Scientist: Copper chaperone PCu(A)C from Burkholderiales poses an awkward surface for a binder. Strands carry acidic and basic side chains close together, so a charge that suits one neighbor can repel the next, while nearby loops offer proline and tyrosine, which call for nonpolar or aromatic contact. How does a small two-helix protein satisfy both? The target is this one.

Target sequence: MKTNLVLPPLGRRTLLRTGCALGAALVLPPARACEFFSTHLRVYRPWSRATVEGDAFAVLCMRFDEVRLADRLIRVETPVASGAEMSGPASGRRIDVVIPAGTETELTEAGTFIRLTGLKHPLEVGRSYPLRLEFRHGGVVDADIDVDYERLPDPVTGASSALPSMG

Scientist: And this is the binder that serves as the first baseline.

Starting binder: HEERRRRIIENIERIRRYIPNVQIKLEETMQDIIEALRQVIENIGSGDRERMRRAKRRYRDLIAPYNRLLEILRRLEEDLRILIRMLMQ

Computed backbone of the complex, before any changes:
């Protein structure tokens, strides 16, 4: 699409591009913290738990739904970790999550989840951290990781418990 | 006793950093809920059933994270109270 640059010194094209960028930011709804989209599916609420210095990994859980076409999650990147791998007994397993069309697929701590390894700093409750998800067919989705609170061990009894699971 | 006391203080400081983070996120999520509700209302009478269905779902999908944040804040405040009591004994 050709734009008209008739007006120096502050050409119409320059004002239009600046205005379009600001207008797009003002008109389009802000990104929602809990949902992110590819052409094939919705990613709902990626989350982790708070970590402390020395933790070997952080969990990464999320749900895939509104899956119109089958896909696979094949890569996970975040600036807060040097690597990502699938959960399970073996370490270093490459990211591979099969996402069938027409169903929900959920990564959970009790089932399959992603381990974020080589944490560059502790993850803090109430903070959100950038997340990049790459799908085989749906492309790249830029999302956020929300950090949940796991109750600290009781300094007297040593007992610990996770926060109640939200169904 | 000295190591135990140090750990209590460290946990107090950590929770004190978390509480404002959660309070800000609660406010942001509430604003998102209000906007999602406005979108539901704006779709009344549009005739687009799919758009209305998606708007309602977005609204509902924000309620659970909001409620989780409230529970997290409650737990943080309770844990802080417990830790302060332990330090003062």
């Amino acid at each position: 699409m050709k734009t008209n640059l008739v007006l120096p010194p502050l050409g119409r094209r320059t004002l239009l591009r600046t205005g379009c960028a600001l207008g797009a930011a003002l008109v389009l709804p802000p990104a929602r913290a809990c949902e992110f989209f590819s052409t094939h599916l919705r990613v709902y609420r990626p989350w982790s738990r708070a970590t402390v210095e020395g933790d070997a990994f952080a969990v990464l859980c999320m749900r895939f739904d509104e899956v119109r076409l089958a896909d696979r999650l094949i890569r996970v990147e975040t600036p807060v970790a040097s690597g990502a791998e699938m959960s399970g007994p073996a370490s270093g397993r490459r990211i591979d999550v099969v996402i069938p069309a027409g169903t929900e697929t959920e990564l959970t701590e009790a089932g399959t989840f992603i381990r974020l390894t080589g944490l560059k700093h502790p993850l803090e409750v109430g903070r959100s951290y950038p997340l990049r998800l790459e799908f085989r067919h749906g492309g790249v989705v830029d999302a956020d990781i929300d950090v949940d609170y796991e109750r600290l061990p009781d300094p007297v009894t040593g007992a610990s418990s996770a926060l109640p699971s939200m169904g | 006793h000295e190591e135990r006391r140090r750990r209590i203080i460290e946990n107090i400081e950590r929770i004190r950093r978390y509480i404002p983070n959660v309070q800000i996120k609660l406010e942001e999520t509430m604003q998102d809920i209000i906007e999602a509700l406005r979108q539901v209302i704006e779709n009344i009478g549009s005739g687009d059933r799919e758009r209305m269905r998606r708007a309602k779902r977005r609204y509902r999908d924000l309620i659970a994270p909001y409620n989780r944040l409230l529970e997290i804040l409650r737990r943080l405040e309770e844990d802080l109270r417990i830790l302060i009591r332990m330090l003062m004994q």

Colleague: One caution: the structures are models, and every verdict on binding here comes from a computed score of the interface, not from an experiment. Whether any of these designs really binds is unknown.

Scientist: Lys25 is on the binder's helix 1, where it hydrogen-bonds to the target's Ser128 and forms a salt bridge with its Asp146. Say we engineer K25S into the binder. Gain, loss, or no real change in predicted binding?

Colleague: A large predicted loss, so the baseline stays as it is. Ser25 keeps only a hydrogen bond to the backbone of the target's Gly126. The modelled pose also shifts, and the binder's Tyr18 loses its contact with the target's Tyr149. A likely reason is that serine is short and uncharged, so it cannot replace lysine's pairing with an aspartate.

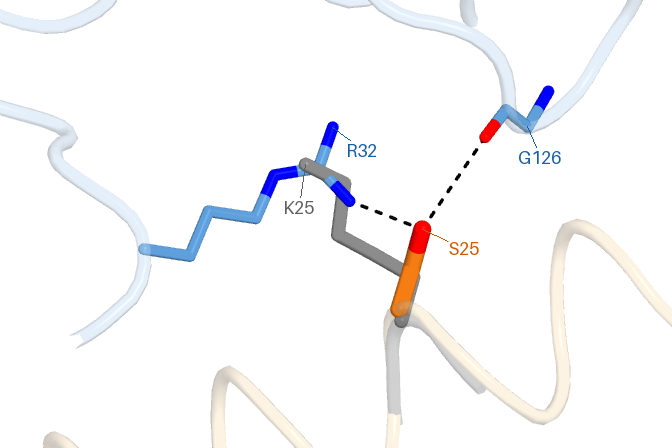
K25S in close-up, with the old side chain gray, the new one orange, and the target's Arg32 and Gly126 blue. Each close-up shows one of several predicted models, with close polar atoms joined by dashes; only those that persist from model to model count as bonds in the text.

Scientist: Leu83, on helix 2, has no steady contact with the target. Where does the L83Y variant stand relative to the baseline?

Colleague: Ahead of it, by prediction, so L83Y is carried forward. Tyr83 now rests against the target's Pro155. The pose shifts too: the binder's Arg7 reaches the backbone of Pro155 and touches Gly158, and Arg14 meets Leu152, though Tyr18 loses Tyr149. The aromatic ring probably suits a proline surface, but the shift may contribute as well.

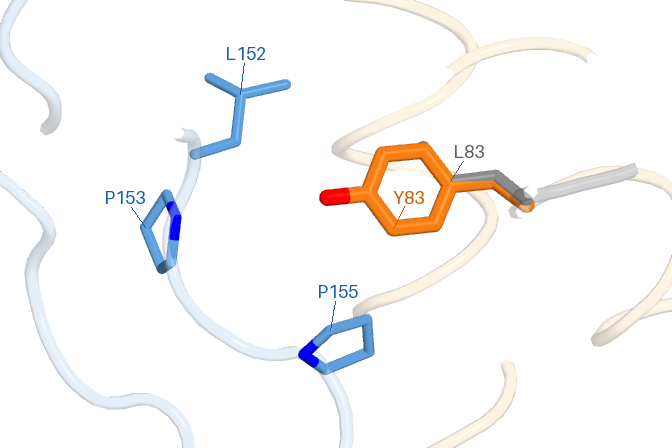
L83Y in close-up, with the target's Leu152, Pro153 and Pro155.

Scientist: Arg14, on helix 1, lies against the target's Val52 and Leu152. Does R14L improve, impair, or maintain binding?

Colleague: It likely maintains it, so the baseline is unchanged. Leu14 keeps Leu152 but gives up Val52, while the binder's Arg4 picks up Val156. Arginine's charge has no partner here, which may be why losing it costs so little.

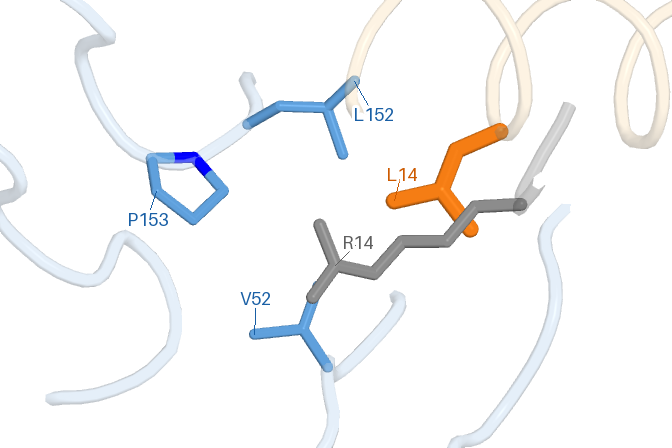
R14L in close-up, with the target's Val52, Leu152 and Pro153.

Scientist: Ala64, on helix 2, only grazes the target's Tyr44. Does A64H damage the interface?

Colleague: No, predicted binding holds, and the baseline stays. His64 finds no steady contact of its own. The larger, more polar side chain seems to be neither used nor penalized.

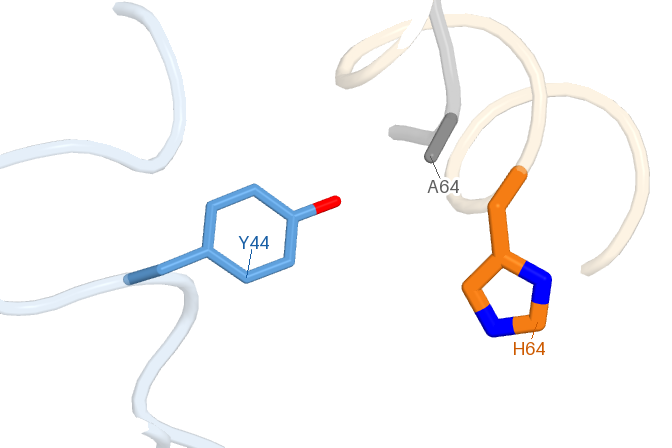
A64H in close-up, with the target's Tyr44.

Scientist: Ile34 sits near the end of helix 1, without steady target contact. Is the I34V variant predicted to be the better binder?

Colleague: No, it is predicted comparable, and it isn't adopted. Val34 makes no steady contact either. Arg4 gains Pro155 and Val156, with no clear benefit in the prediction.

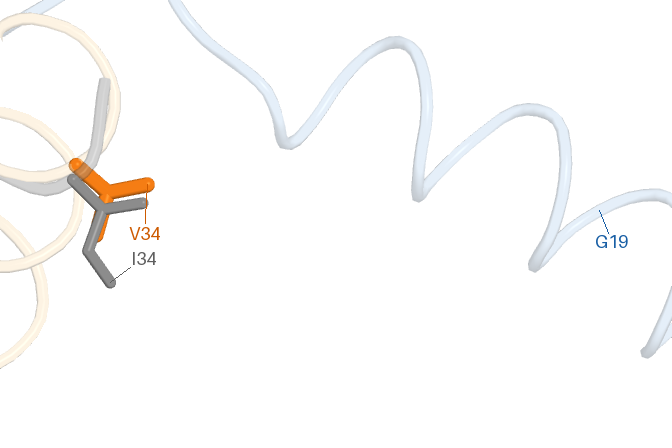
I34V in close-up, with the target's Gly19.

Scientist: Leu76, on helix 2, packs against the target's Tyr149. Say we introduce L76P. Gain, loss, or no real change?

Colleague: A large loss, by prediction, and the baseline stands. Pro76 has no steady contact, and the pose shifts. Tyr18 loses Glu124, Arg17 loses its salt bridge to that same residue, and Arg14 loses Val52. Proline generally disrupts a helix, which probably adds to the loss of leucine's packing.

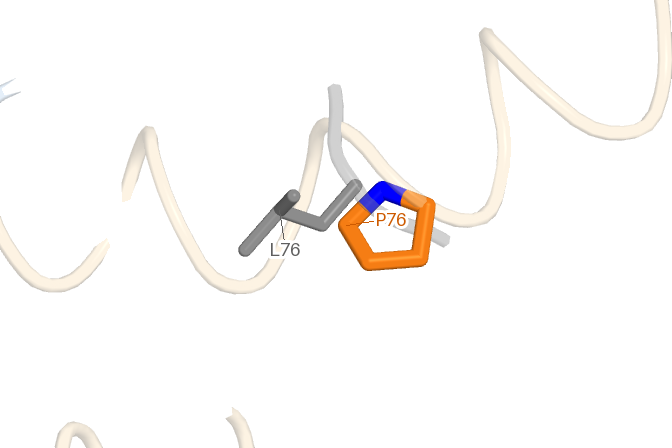
L76P in close-up, with no target residue near enough to be drawn.

Scientist: And L76R, at the same position? Where does it stand against the baseline?

Colleague: Behind it, according to the model, so Leu76 remains. Arg76 leaves Tyr149 and lies against the target's Leu152 in a different pose. A long, charged side chain is probably a poor substitute for leucine's nonpolar contact.

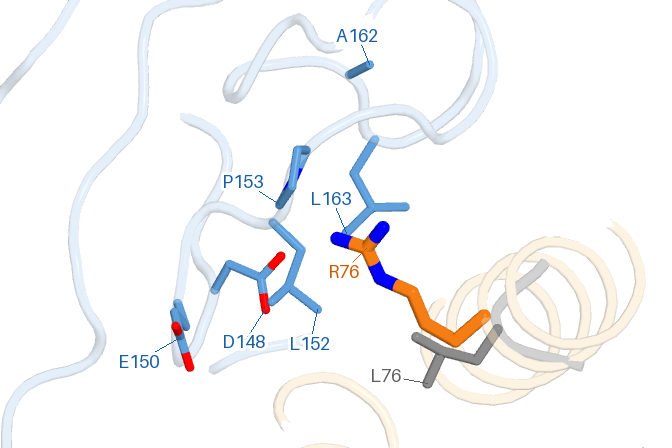
L76R in close-up, with the target's Asp148, Glu150, Leu152, Pro153, Ala162 and Leu163.

Scientist: Asp61, on helix 2, has a salt bridge with the target's Arg42 and contacts Tyr44, but lies close to the acidic Glu35. Would you estimate that D61I improves, impairs, or maintains binding?

Colleague: It likely maintains it, and the baseline doesn't change. Ile61 gives up the salt bridge and rests on the target's Ala33 and Glu35 instead. Arg7 loses its contacts with Pro155 and Val156, while Arg68 gains Arg45 despite the like charge. Perhaps new nonpolar contact, and relief from Glu35's repulsion, offset what is lost.

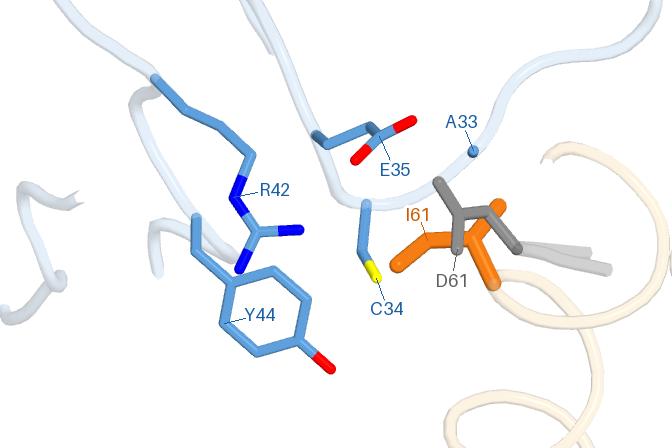
D61I in close-up, with the target's Ala33, Cys34, Glu35, Arg42 and Tyr44.

Scientist: Back to Leu76, this time with an aromatic residue. Does L76Y damage the interface?

Colleague: Yes, predicted binding suffers badly, so leucine stays in the baseline. Tyr76 hydrogen-bonds to the target's Asp148 and to the backbone of Glu150, but the packing on Tyr149 is gone and the pose is different. The new polar contacts apparently don't make up for that.

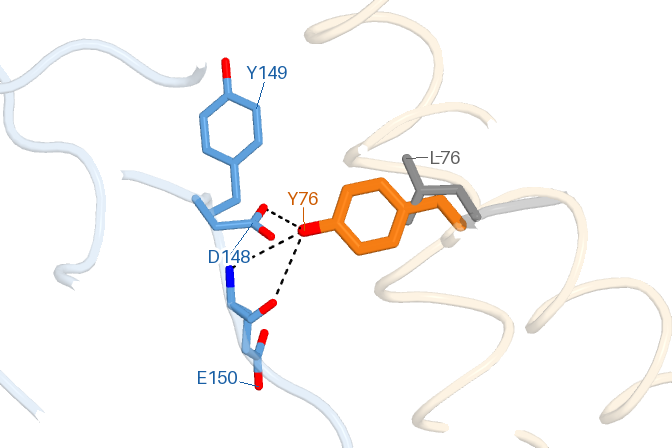
L76Y in close-up, with the target's Asp148, Tyr149 and Glu150.

Scientist: Tyr18, on helix 1, packs on the target's Glu124 and Val125. Is the Y18Q variant predicted to be the better binder?

Colleague: No, it is predicted far worse, and the baseline keeps Tyr18. Gln18 makes no steady contact. The pose shifts, and Arg7 loses Pro155 and Val156; new contacts from Val22, Asp32 and Arg68 don't compensate. Glutamine lacks the broad aromatic face that tyrosine offers, which is probably part of the cost.

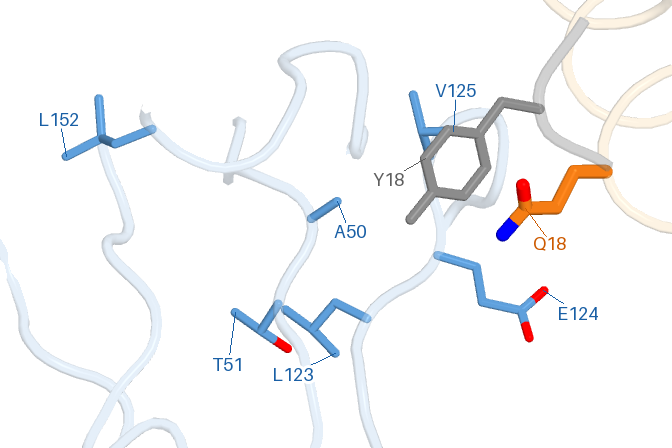
Y18Q in close-up, with the target's Ala50, Thr51, Leu123, Glu124, Val125 and Leu152.

Scientist: Say we return to Asp61 and keep the negative charge, with D61E. Gain, loss, or no real change?

Colleague: A loss, by prediction, so Asp61 remains. Glu61 keeps the salt bridge to the target's Arg42 and adds one to Arg63, so its own contacts don't explain the result. The shifted pose may: Arg7 loses Val156 and Gly158, and Asn11 loses its hydrogen bond to the backbone of Pro153.

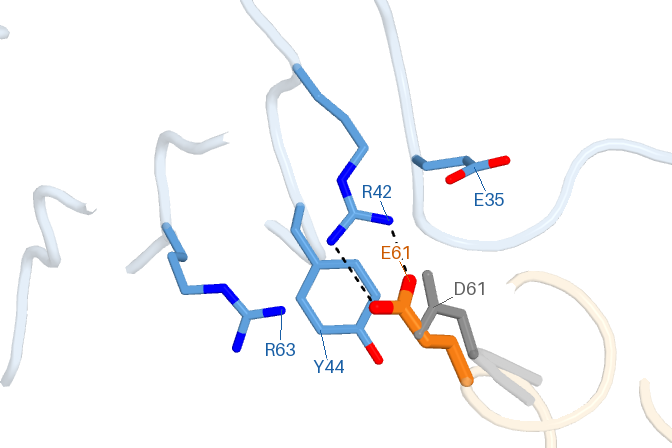
D61E in close-up, with the target's Glu35, Arg42, Tyr44 and Arg63.

Scientist: Arg57, on helix 2, forms salt bridges with the target's Glu35 and Glu66 but sits near the like-charged Arg42. Where does R57Q stand?

Colleague: Level with the baseline, by prediction, and not carried forward. Gln57 makes only marginal contact with Arg42 and Glu66. The binder's Arg54 forms a salt bridge with Glu66, which may cover for the missing charge, although Arg14 loses Leu152.

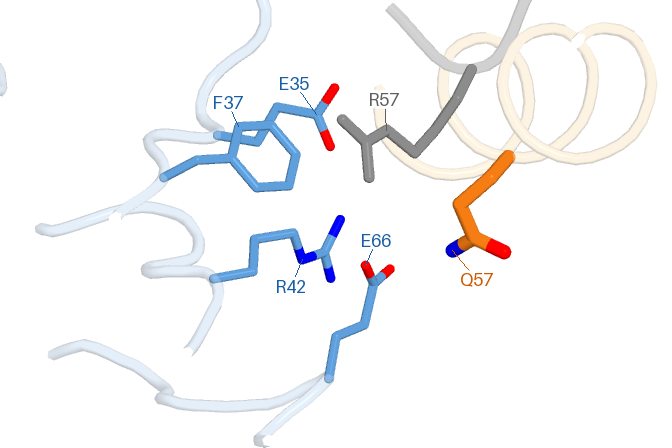
R57Q in close-up, with the target's Glu35, Phe37, Arg42 and Glu66.

Scientist: Its neighbor Arg58 has a salt bridge with the target's Glu35 and a hydrogen bond to the backbone of Ala31. Does R58E improve, impair, or maintain binding?

Colleague: It likely impairs it, so Arg58 stays. Glu58 now faces Glu35 with the same charge, and repulsion probably replaces attraction. The pose also shifts, and Arg7 loses Val156 and Gly158.

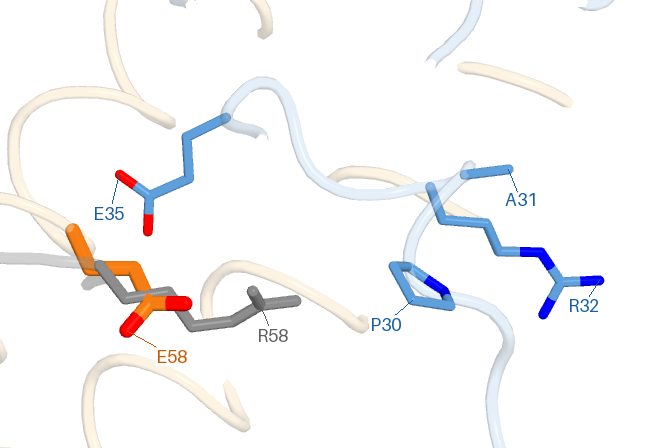
R58E in close-up, with the target's Pro30, Ala31, Arg32 and Glu35.

Scientist: The binder has a Glu35 of its own, at the end of helix 1, with no steady target contact. Does E35I damage the interface?

Colleague: No, binding is expected to hold, and the baseline is unchanged. Ile35 touches the target's Leu28, Pro30 and Ala31. That is a sensible nonpolar match, yet it brings no clear predicted gain.

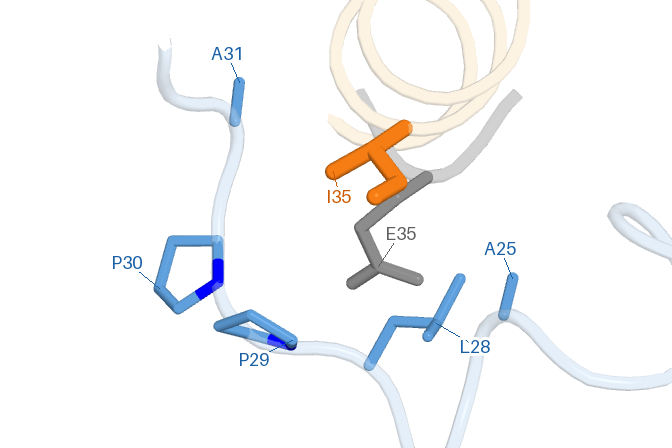
E35I in close-up, with the target's Ala25, Leu28, Pro29, Pro30 and Ala31.

Scientist: Asn67, on helix 2, makes no steady contact. Is the N67Q variant predicted to be the better binder?

Colleague: No, just comparable, so Asn67 stays. Gln67 has no steady contact either, and the two side chains are chemically alike. Arg4 gains Pro155, without visible effect on the prediction.

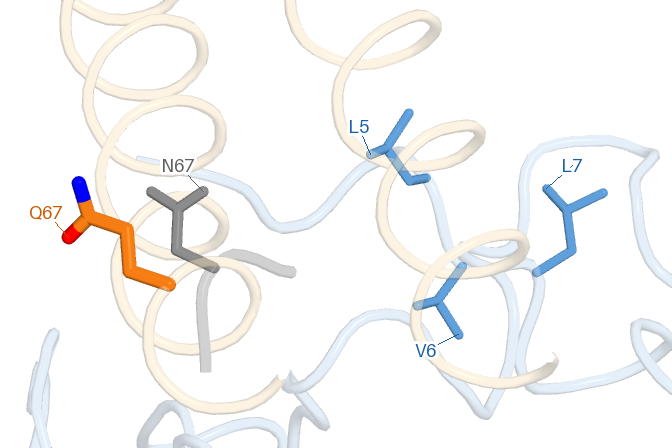
N67Q in close-up, with the target's Leu5, Val6 and Leu7.

Scientist: Next to it, Tyr66 packs on the target's Pro8. Say we make Y66L. Gain, loss, or no real change?

Colleague: A predicted loss, and the baseline keeps Tyr66. Leu66 has no steady contact and the pose shifts. Leucine is smaller and has no aromatic ring, so it probably can't maintain the contact with proline.

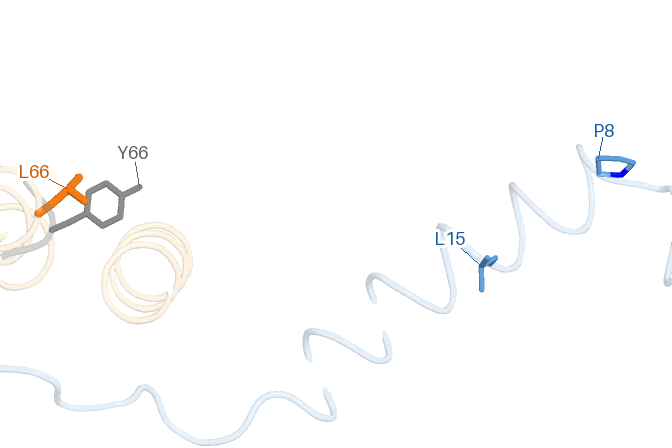
Y66L in close-up, with the target's Pro8 and Leu15.

Scientist: Pro65, on helix 2, packs on the target's Cys34 and Arg45. Where does P65F stand relative to the baseline?

Colleague: Ahead of it, by prediction, so P65F is adopted. Phe65 keeps both contacts and adds the target's Asp146. Its larger ring probably covers more surface. Arg68 does move close to the like-charged Arg45, but that doesn't cancel the predicted gain.

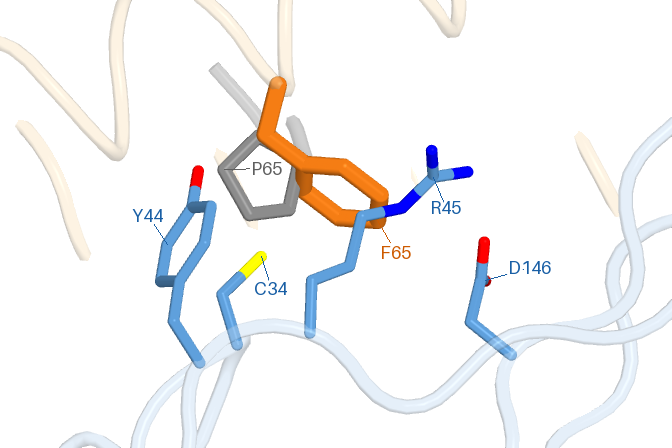
P65F in close-up, with the target's Cys34, Tyr44, Arg45 and Asp146.

Scientist: So which design is best overall?

Colleague: The one carrying L83Y and P65F together. It is predicted to be far better than the starting binder, with a confidently modelled interface.

Final binder: HEERRRRIIENIERIRRYIPNVQIKLEETMQDIIEALRQVIENIGSGDRERMRRAKRRYRDLIAFYNRLLEILRRLEEDLRIYIRMLMQ

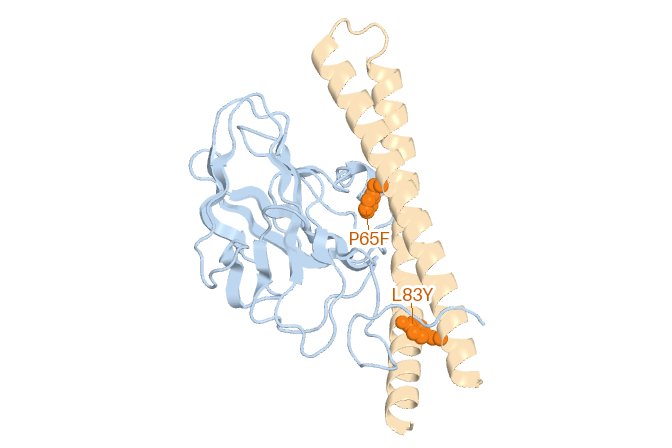
The whole final complex, with the target pale blue, the binder pale orange, and the side chains that differ from the start as orange spheres.

Scientist: What does this target want from a binder, then?

Colleague: The predictions favor aromatic side chains at several points: Tyr18 over Glu124 and Val125, Phe65 over Cys34, Arg45 and Asp146, Tyr66 near Pro8, and Tyr83 on Pro155. Position 76 is different. It favors leucine against Tyr149, and proline, arginine and tyrosine all fare worse there.

Scientist: And the charges?

Colleague: They favor a positive charge where the target is acidic: Lys25 toward Asp146, and Arg58 toward Glu35. Serine at 25 and glutamate at 58 are both predicted to cost binding, though the pose shifts in each case. Not every charge matters equally, since R57Q and R14L hold level. Position 61 stays unsettled: isoleucine matches aspartate, while glutamate does worse despite keeping the salt bridge.

Scientist: What should a designer avoid?

Colleague: Placing an acid beside Glu35 at position 58, trading the aromatic residues at 18 and 66 for the smaller or more polar ones tried, and disturbing Leu76. The substitutions tried at 34, 35, 64 and 67 change little, so the predictions give no reason to prefer them.